The binder covers a mostly helical surface, where exposed hydrophobic side chains lie among charged and polar ones. The target is a Rhizophagus protein containing an IMS import disulfide relay-system CHCH-CHCH-like Cx9C domain, and the sequence here may be just one domain of it. The binder is a 121-residue nanobody, numbered sequentially along its chain rather than by an antibody scheme. Every structure and binding outcome below is computed, and none is measured.

Target sequence: MESTLEFVIKHCSTQLELYQRCIENNPKERYNCQKEKNELSKCSEDNNPLLKQIKEQCNEIIQAFEKCLNENETNPEKYCISLLRDLYDCTENVAAKINKKGK

Starting nanobody: QVQLVESGGGLVQAGGSLRLSCAASGRTSNLLAFGWFRQAPGKEREFVAVVMWRSGSTDYAHSVKGRFTISRDNAKNTVYLQMNSLKPEDTAVYYCAVTDGGVSLYGLGYWGQGTQVTVSS

The two are predicted to dock like this:
């Protein structure tokens, strides 16, 4: 099975490049890159059922982690680490369901 | 993009030690965290350890706490996993992963191909 990253690189490379370039140019003002993020999200989710399910089923954790990163850009502390663990647990659980019985 | 190269796996007797390395190259200016994960035969992939790239804060799975240590070498863009007091249940393919600032879509980040660790009794 193609990894999530391999899929995005193959099918959404333009959107990925634009988003990453925007983030590199706006390291403290990532909200300036919301348009690029939305375009990457749309490409990825429209073309990858796993990514769509991850967004749908893990949205609260995704939002919490993003908020934590925005609030702690200079000092991502122990708090954001636990949210990263929660995010990984959620995304791996979704992936496991799709591989066995999930939709 | 980011490329990850893992190394250091192998066969080791129970009670022994191994040190895994993961070197990152490419677009490394926006990295947030490095992690190690593992997948044993017939099991789901599980979290092992993570280090936050800027602060150096770490966290560990309960099953490895006290035995494994994650560390970072800023000069080499490399993260290490020192694995001590290895047990047969640590046998798995170990994956390095890195998370960048775009987590909402790609919280899994960039992944290496994995390195096999086999612990014999």
């Amino acid at each position: 099975m193609e990894s999530t990253l391999e899929f995005v690189i193959k099918h959404c490379s333009t959107q990925l490049e634009l988003y990453q370039r925007c983030i590199e140019n706006n390291p403290k003002e990532r909200y300036n890159c919301q348009k690029e993020k939305n375009e990457l999200s749309k490409c990825s989710e429209d073309n990858n059922p796993l990514l769509k399910q991850i967004k749908e089923q893990c949205n609260e954790i995704i939002q919490a982690f993003e908020k934590c990163l925005n609030e702690n850009e200079t000092n991502p502390e122990k708090y954001c680490i636990s949210l990263l663990r929660d995010l990984y647990d959620c995304t791996e659980n979704v992936a496991a369901k799709i591989n066995k019985k999930g939709k | 993009q980011v490329q990850l190269v893992e190394s250091g796996g192998g066969l080791v007797q129970a009670g022994g030690s191994l040190r895994l390395s993961c070197a990152a190259s490419g677009r490394t200016s926006n990295l947030l965290a490095f992690g190690w994960f593992r997948q044993a035969p017939g099991k789901e992939r599980e979290f092992v350890a993570v280090v936050m790239w800027r602060s150096g804060s770490t966290d560990y799975a309960h099953s490895v706490k006290g035995r494994f240590t994650i560390s970072r070498d800023n000069a080499k863009n490399t993260v290490y996993l020192q694995m001590n007091s290895l047990k047969p249940e640590d046998t798995a393919v170990y994956y390095c992963a890195v998370t960048d600032g775009g987590v909402s879509l790609y919280g899994l980040g960039y992944w290496g191909q994995g390195t096999q660790v086999t612990v014999s009794s």

At the start, the binder's CDR1 lies near target Glu17, Gln20, Ile23 and Glu24, its CDR2 covers Ile81 and Arg85, and its CDR3 reaches Thr4, Leu5, Arg30 and Leu40. Its framework meets target Tyr88 and Glu92. Each variant carries one mutation in the binder and is compared with the baseline, the best design so far.

With Gly101→Leu in CDR3, predicted binding comes out stronger than for the starting design. The glycine backbone hydrogen-bonds to target Arg30. Leucine gives up that bond and rests against target Ile23, while binder Tyr106 gains contact with target Glu45. Covering an exposed hydrophobic side chain plausibly outweighs the lost bond. This variant becomes the baseline.

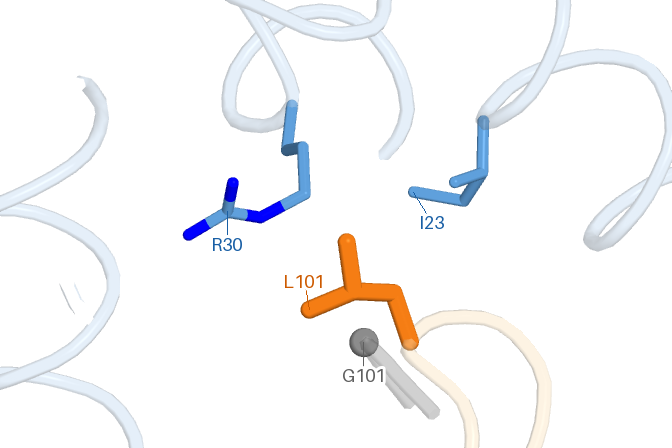
Gly101→Leu beside target Ile23 and Arg30, with the old residue in gray, the new one in orange and the target's residues in blue. Dashes in these pictures mark polar contacts in a single prediction; the discussion ignores those that don't recur across predictions.

For variant Ser29→Gly in CDR1, predicted affinity is similar to the baseline's. Serine only grazes target Glu24 in this model, and glycine has no consistent partner, so there appears to be little to lose. The baseline keeps serine.

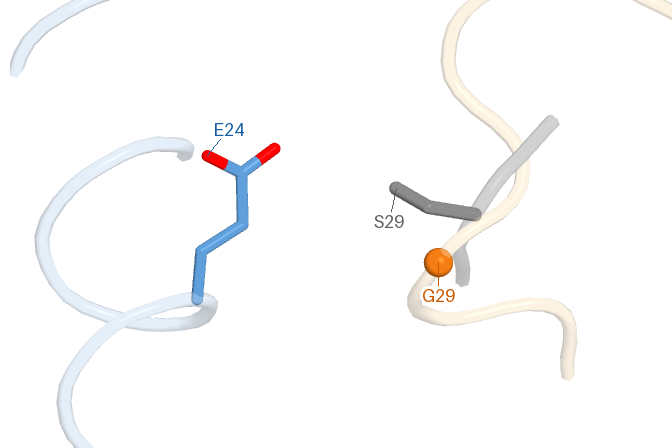
Ser29→Gly, shown with target Glu24.

If the binder takes Arg27→Leu in CDR1, it is predicted to bind less strongly. Arginine forms salt bridges with target Glu17 and Glu24, and both lies against and hydrogen-bonds to Gln20. Leucine holds none of these contacts, and binder Gln1 also leaves target Ile9. A shorter, uncharged side chain cannot pair with the glutamates, which likely explains the drop. Arginine stays.

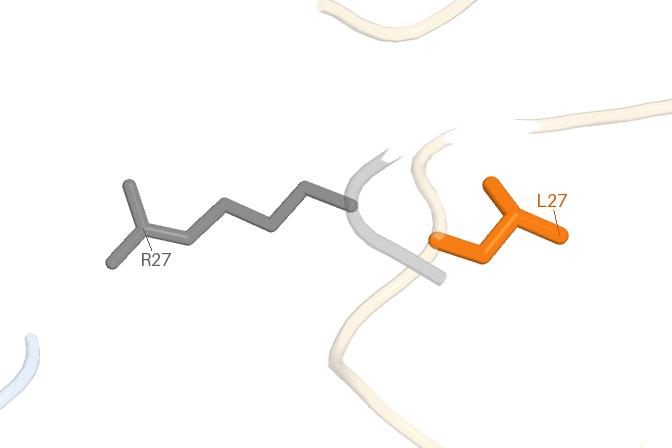
Arg27→Leu with the old binder overlaid on the new pose, where no target residue is near enough to draw.

With Leu101→Pro, modelled binding comes out about equal to the baseline. Proline sits against target Ile23 as leucine does. Elsewhere, binder Asp100 gains a hydrogen bond to target Gln20 and binder Leu108 loses target Leu51. Either nonpolar side chain seems able to cover Ile23, and leucine is retained.

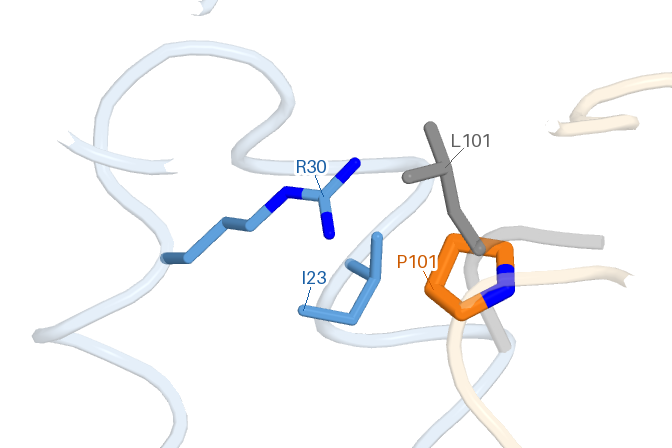
Leu101→Pro, shown with target Ile23 and Arg30.

Variant Gly109→Trp in CDR3 has higher predicted affinity than the baseline. Glycine makes only glancing contact with target Leu5, whereas the tryptophan ring lies on target Leu84. Binder Asn30 also gains a hydrogen bond to the backbone of target Gln20. The large ring probably helps by burying hydrophobic surface that glycine cannot reach. The baseline now carries Leu101 and Trp109.

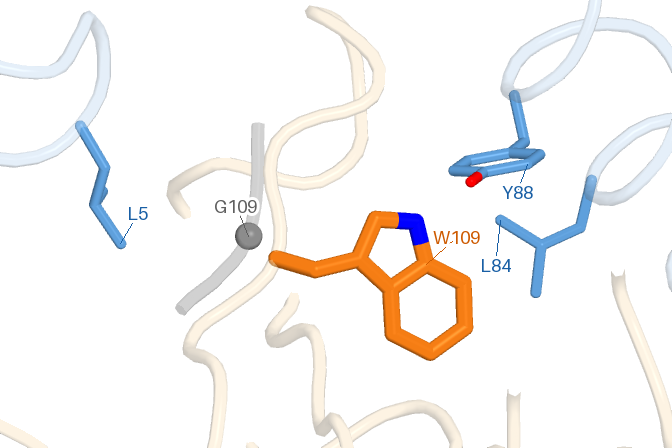
Gly109→Trp among target Leu5, Leu84 and Tyr88.

Given Leu32→Ile in CDR1, the binder is expected to bind about as strongly. Leucine contacts target Phe65 and Leu69, and isoleucine keeps only Leu69. Binder Leu105 loses target Lys37 and Glu66, while binder Tyr106 gains a hydrogen bond to the backbone of target Ser41. These shifts may offset one another. Leucine stays.

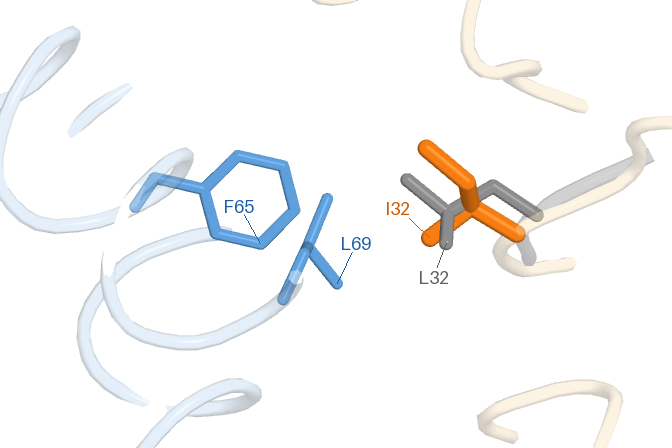
Leu32→Ile next to target Phe65 and Leu69.

With Leu105→Ile in CDR3, predicted binding is roughly level with the baseline. Leucine nestles against target Lys37, Phe65 and Glu66. Isoleucine only brushes these, along with Ser41, Ile62 and Leu87. The looser fit carries no clear cost, which suggests that exact shape matters little here. The mutation is not carried forward.

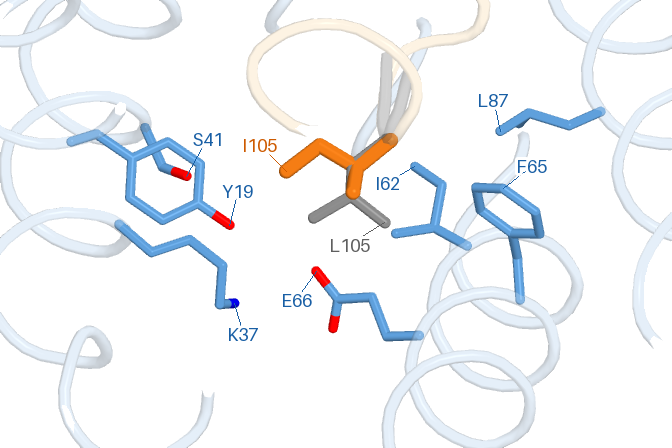
Leu105→Ile amid target Tyr19, Lys37, Ser41, Ile62, Phe65, Glu66 and Leu87.

For variant Asn30→Asp in CDR1, computed affinity is lower than the baseline's. Asparagine hydrogen-bonds to the backbone of target Gln20 and leans on Ile23, but aspartate hardly reaches either. Aspartate lacks the amide hydrogen-bond donor and brings a negative charge near target Glu24, and either change could loosen the contact. Asparagine is kept.

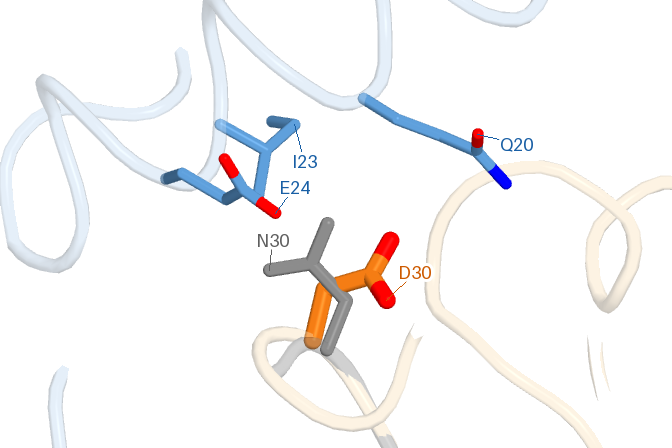
Asn30→Asp near target Gln20, Ile23 and Glu24.

If the mutation is instead Asn30→Gln, the binder is predicted to bind just as strongly as the baseline. Glutamine loses the bond to the target Gln20 backbone, but keeps Ile23 and extends to Glu24. That bond therefore looks dispensable, and aspartate's penalty more likely comes from its charge or its poorer contact with Ile23. The baseline is unchanged.

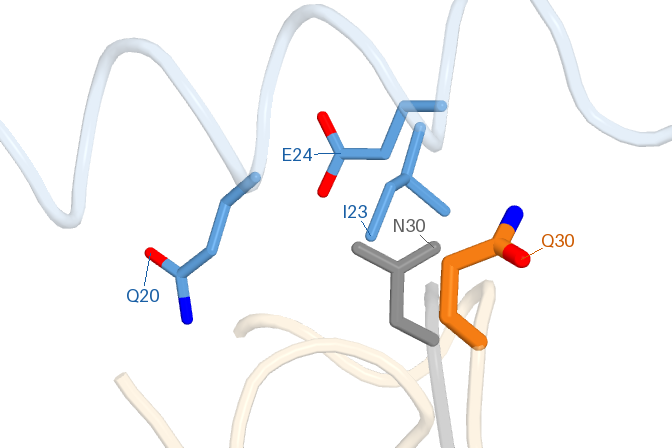
Asn30→Gln, shown with target Gln20, Ile23 and Glu24.

With Ser55→Gly in CDR2, modelled binding comes out about the same as the baseline. Serine hydrogen-bonds to the backbone of Pro76 in a target loop, while glycine merely skims Glu77. Binder Asp59 gains packing against target Arg85. The serine bond may be worth little because water can replace it. Serine remains.

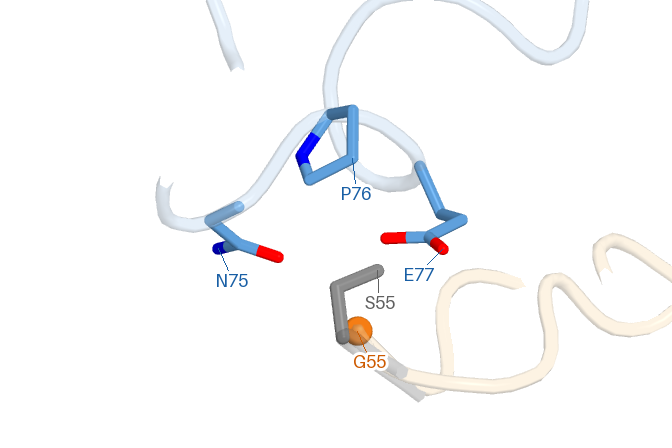
Ser55→Gly beside target Asn75, Pro76 and Glu77.

Variant Ser104→Pro in CDR3 shows higher predicted affinity than the baseline. Serine touches target Phe65, whereas proline settles against target Val8 and Leu40. Neighboring contacts change too: binder Leu101 leaves target Ile23, Leu105 leaves Lys37, and Asn30 loses its bond to the Gln20 backbone. Proline's nonpolar ring suits its new partners, and its restricted backbone may hold the loop in a favorable shape. Pro104 joins Leu101 and Trp109 in the baseline.

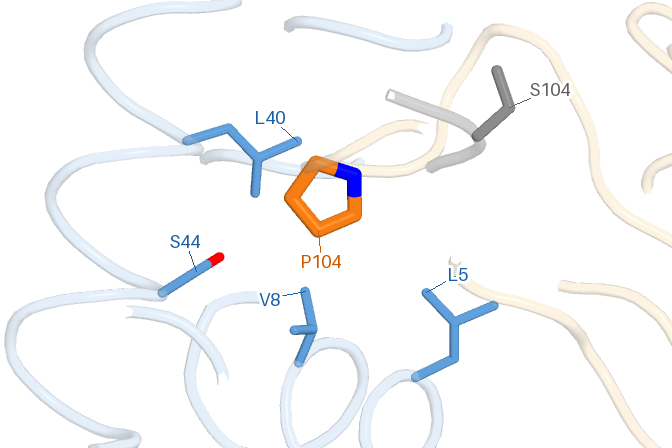
Ser104→Pro with the old binder overlaid on the new pose, showing target Leu5, Val8, Leu40 and Ser44.

Given Thr58→Val in CDR2, the binder is expected to bind as strongly as the baseline. Both side chains make only marginal contact with target Ile81, so exchanging a hydroxyl for a methyl probably buries little extra surface. Threonine stays.

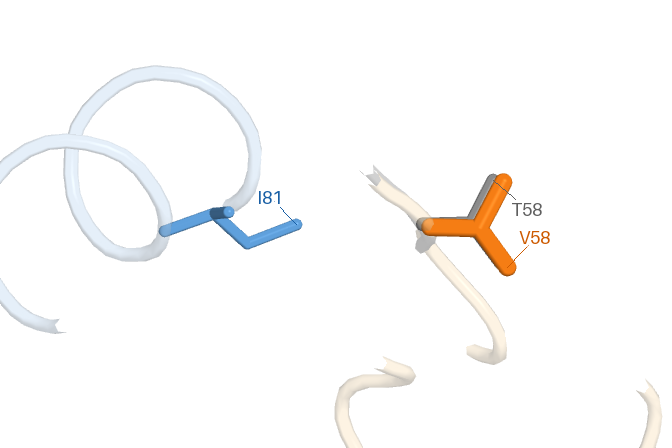
Thr58→Val near target Ile81.

With Thr58→Ile, predicted binding comes out about equal to the baseline. The larger side chain still only grazes target Ile81. Binder Gln1 picks up target Leu16 and a hydrogen bond to Gln20, without clear benefit. Position 58 seems too peripheral to reward hydrophobicity, and threonine is retained.

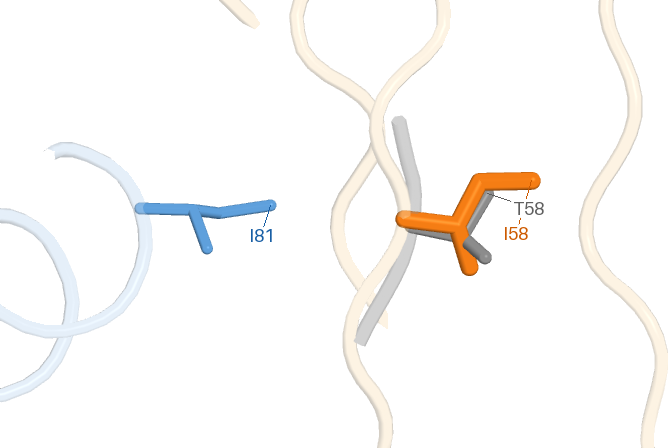
Thr58→Ile, shown with target Ile81.

For variant Tyr106→Ala in CDR3, computed affinity is similar to the baseline's. Tyrosine spreads over target Phe65, Glu66 and Leu69, and alanine keeps only Phe65. Meanwhile, binder Leu105 gains target Ile62 and Leu108 gains Thr4, so the loop may compensate for the missing ring. A broad contact is not necessarily an essential one. The baseline keeps tyrosine.

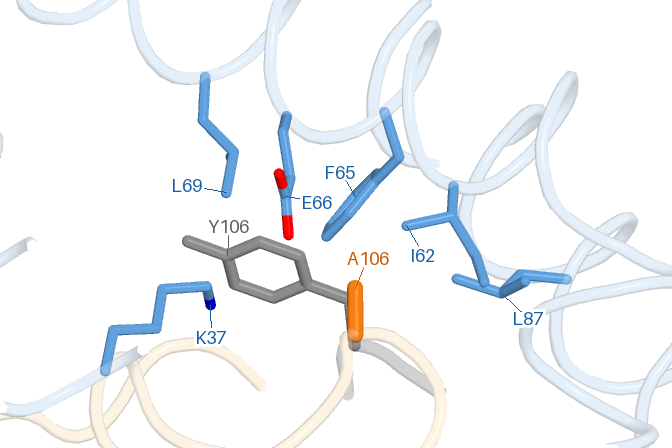
Tyr106→Ala among target Lys37, Ile62, Phe65, Glu66, Leu69 and Leu87.

If the binder takes Tyr110→Trp in CDR3, it is predicted to bind about as strongly. Tyrosine rests on target Leu5, and tryptophan covers Ile9 as well. The backbone of binder Leu101 also gains a hydrogen bond to target Tyr19. The contacts do not explain why these additions bring no clear gain. Tyrosine stays.

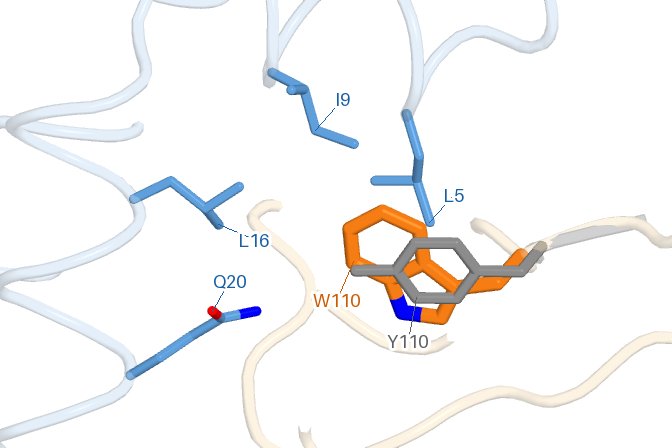
Tyr110→Trp, shown with target Leu5, Ile9, Leu16 and Gln20.

With Gly102→Phe in CDR3, modelled binding comes out weaker than for the baseline. Glycine lies lightly against target Leu16, Tyr19, Gln20, Ile23 and Leu40. Phenylalanine presses on Gln20 and Ile23, and binder Asn30 loses its own contact with Ile23. The ring may crowd out an existing partner, or the loop may need glycine's backbone freedom. Glycine is kept.

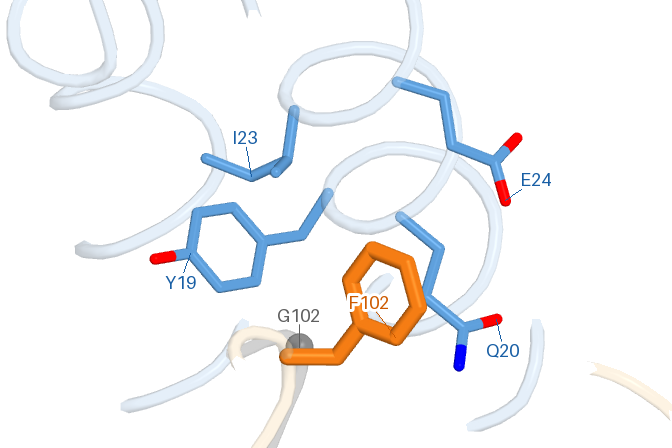
Gly102→Phe beside target Tyr19, Gln20, Ile23 and Glu24.

Variant Ser29→Val has lower predicted affinity than the baseline. In the current model, serine hydrogen-bonds to target Glu24, while valine can only lean against it. Glycine was tolerated here on an earlier baseline that lacked this bond, so the cost may come from setting a branched, nonpolar group beside a carboxylate as well as from losing the hydroxyl. Serine remains.

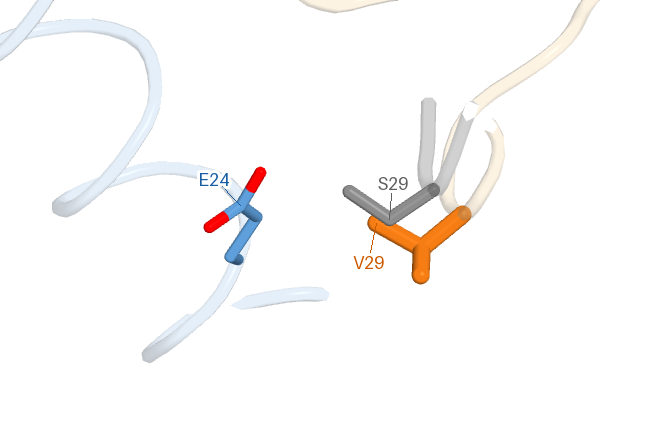
Ser29→Val next to target Glu24.

Given Arg27→Lys, the binder is expected to bind less strongly than the baseline. Arginine bridges to target Glu17 and Glu24 and lies along Gln20, despite the like charge of nearby Arg21. Lysine keeps only the Glu17 salt bridge. Together with the leucine result, this suggests that positive charge alone is insufficient, and that arginine's longer reach and broad guanidinium group let it span the acidic patch. Arginine stays.

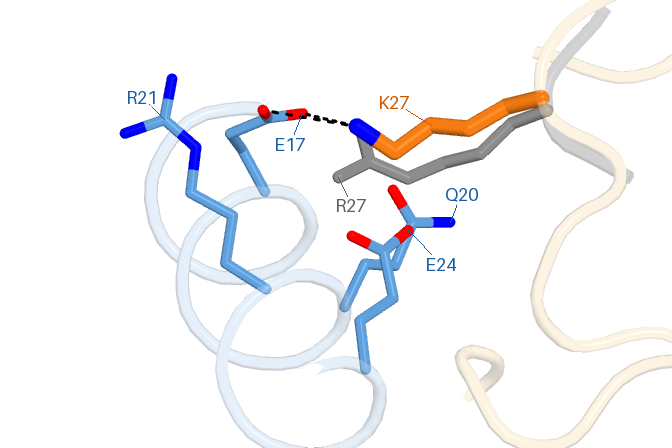
Arg27→Lys among target Glu17, Gln20, Arg21 and Glu24.

The best design overall carries Gly101→Leu, Ser104→Pro and Gly109→Trp, all in CDR3. It is predicted to bind far more strongly than the starting nanobody, and its interface is modelled with confidence.

Final nanobody: QVQLVESGGGLVQAGGSLRLSCAASGRTSNLLAFGWFRQAPGKEREFVAVVMWRSGSTDYAHSVKGRFTISRDNAKNTVYLQMNSLKPEDTAVYYCAVTDLGVPLYGLWYWGQGTQVTVSS

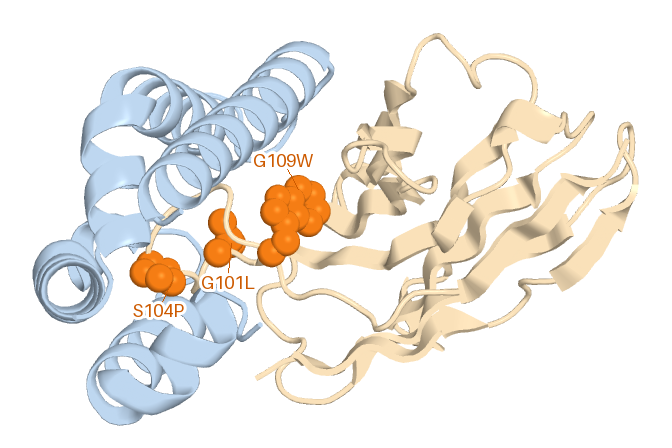
The whole final complex, with the target in pale blue, the binder in pale orange and the side chains that differ from the start as orange spheres.

Against this target, the predictions favor nonpolar side chains at selected CDR3 positions: proline at 104 against target Val8 and Leu40, and tryptophan at 109 against Leu84. Position 101 does better with leucine than with glycine, and proline serves about as well. That leucine first covers target Ile23 but ends up against Arg30, so its partner depends on the rest of the loop.

In CDR1, the predictions favor polar chemistry matched to the target's acidic patch: arginine at 27 for Glu17 and Glu24, a small residue such as serine at 29, and a neutral amide at 30 beside Ile23. The final model also keeps binder Phe37 and Trp111 on target Tyr88, Met52 on Ile81, and salt bridges from Arg45 to Glu92 and from Asp59 to Arg85. These positions are never varied, so their individual worth is unknown.

Binder positions 32, 55, 58, 105, 106 and 110 accept the mutations tried without a clear predicted gain or loss. The predictions argue against replacing Arg27, even with lysine, and against valine at 29, a negative charge at 30 or a bulky ring in place of Gly102.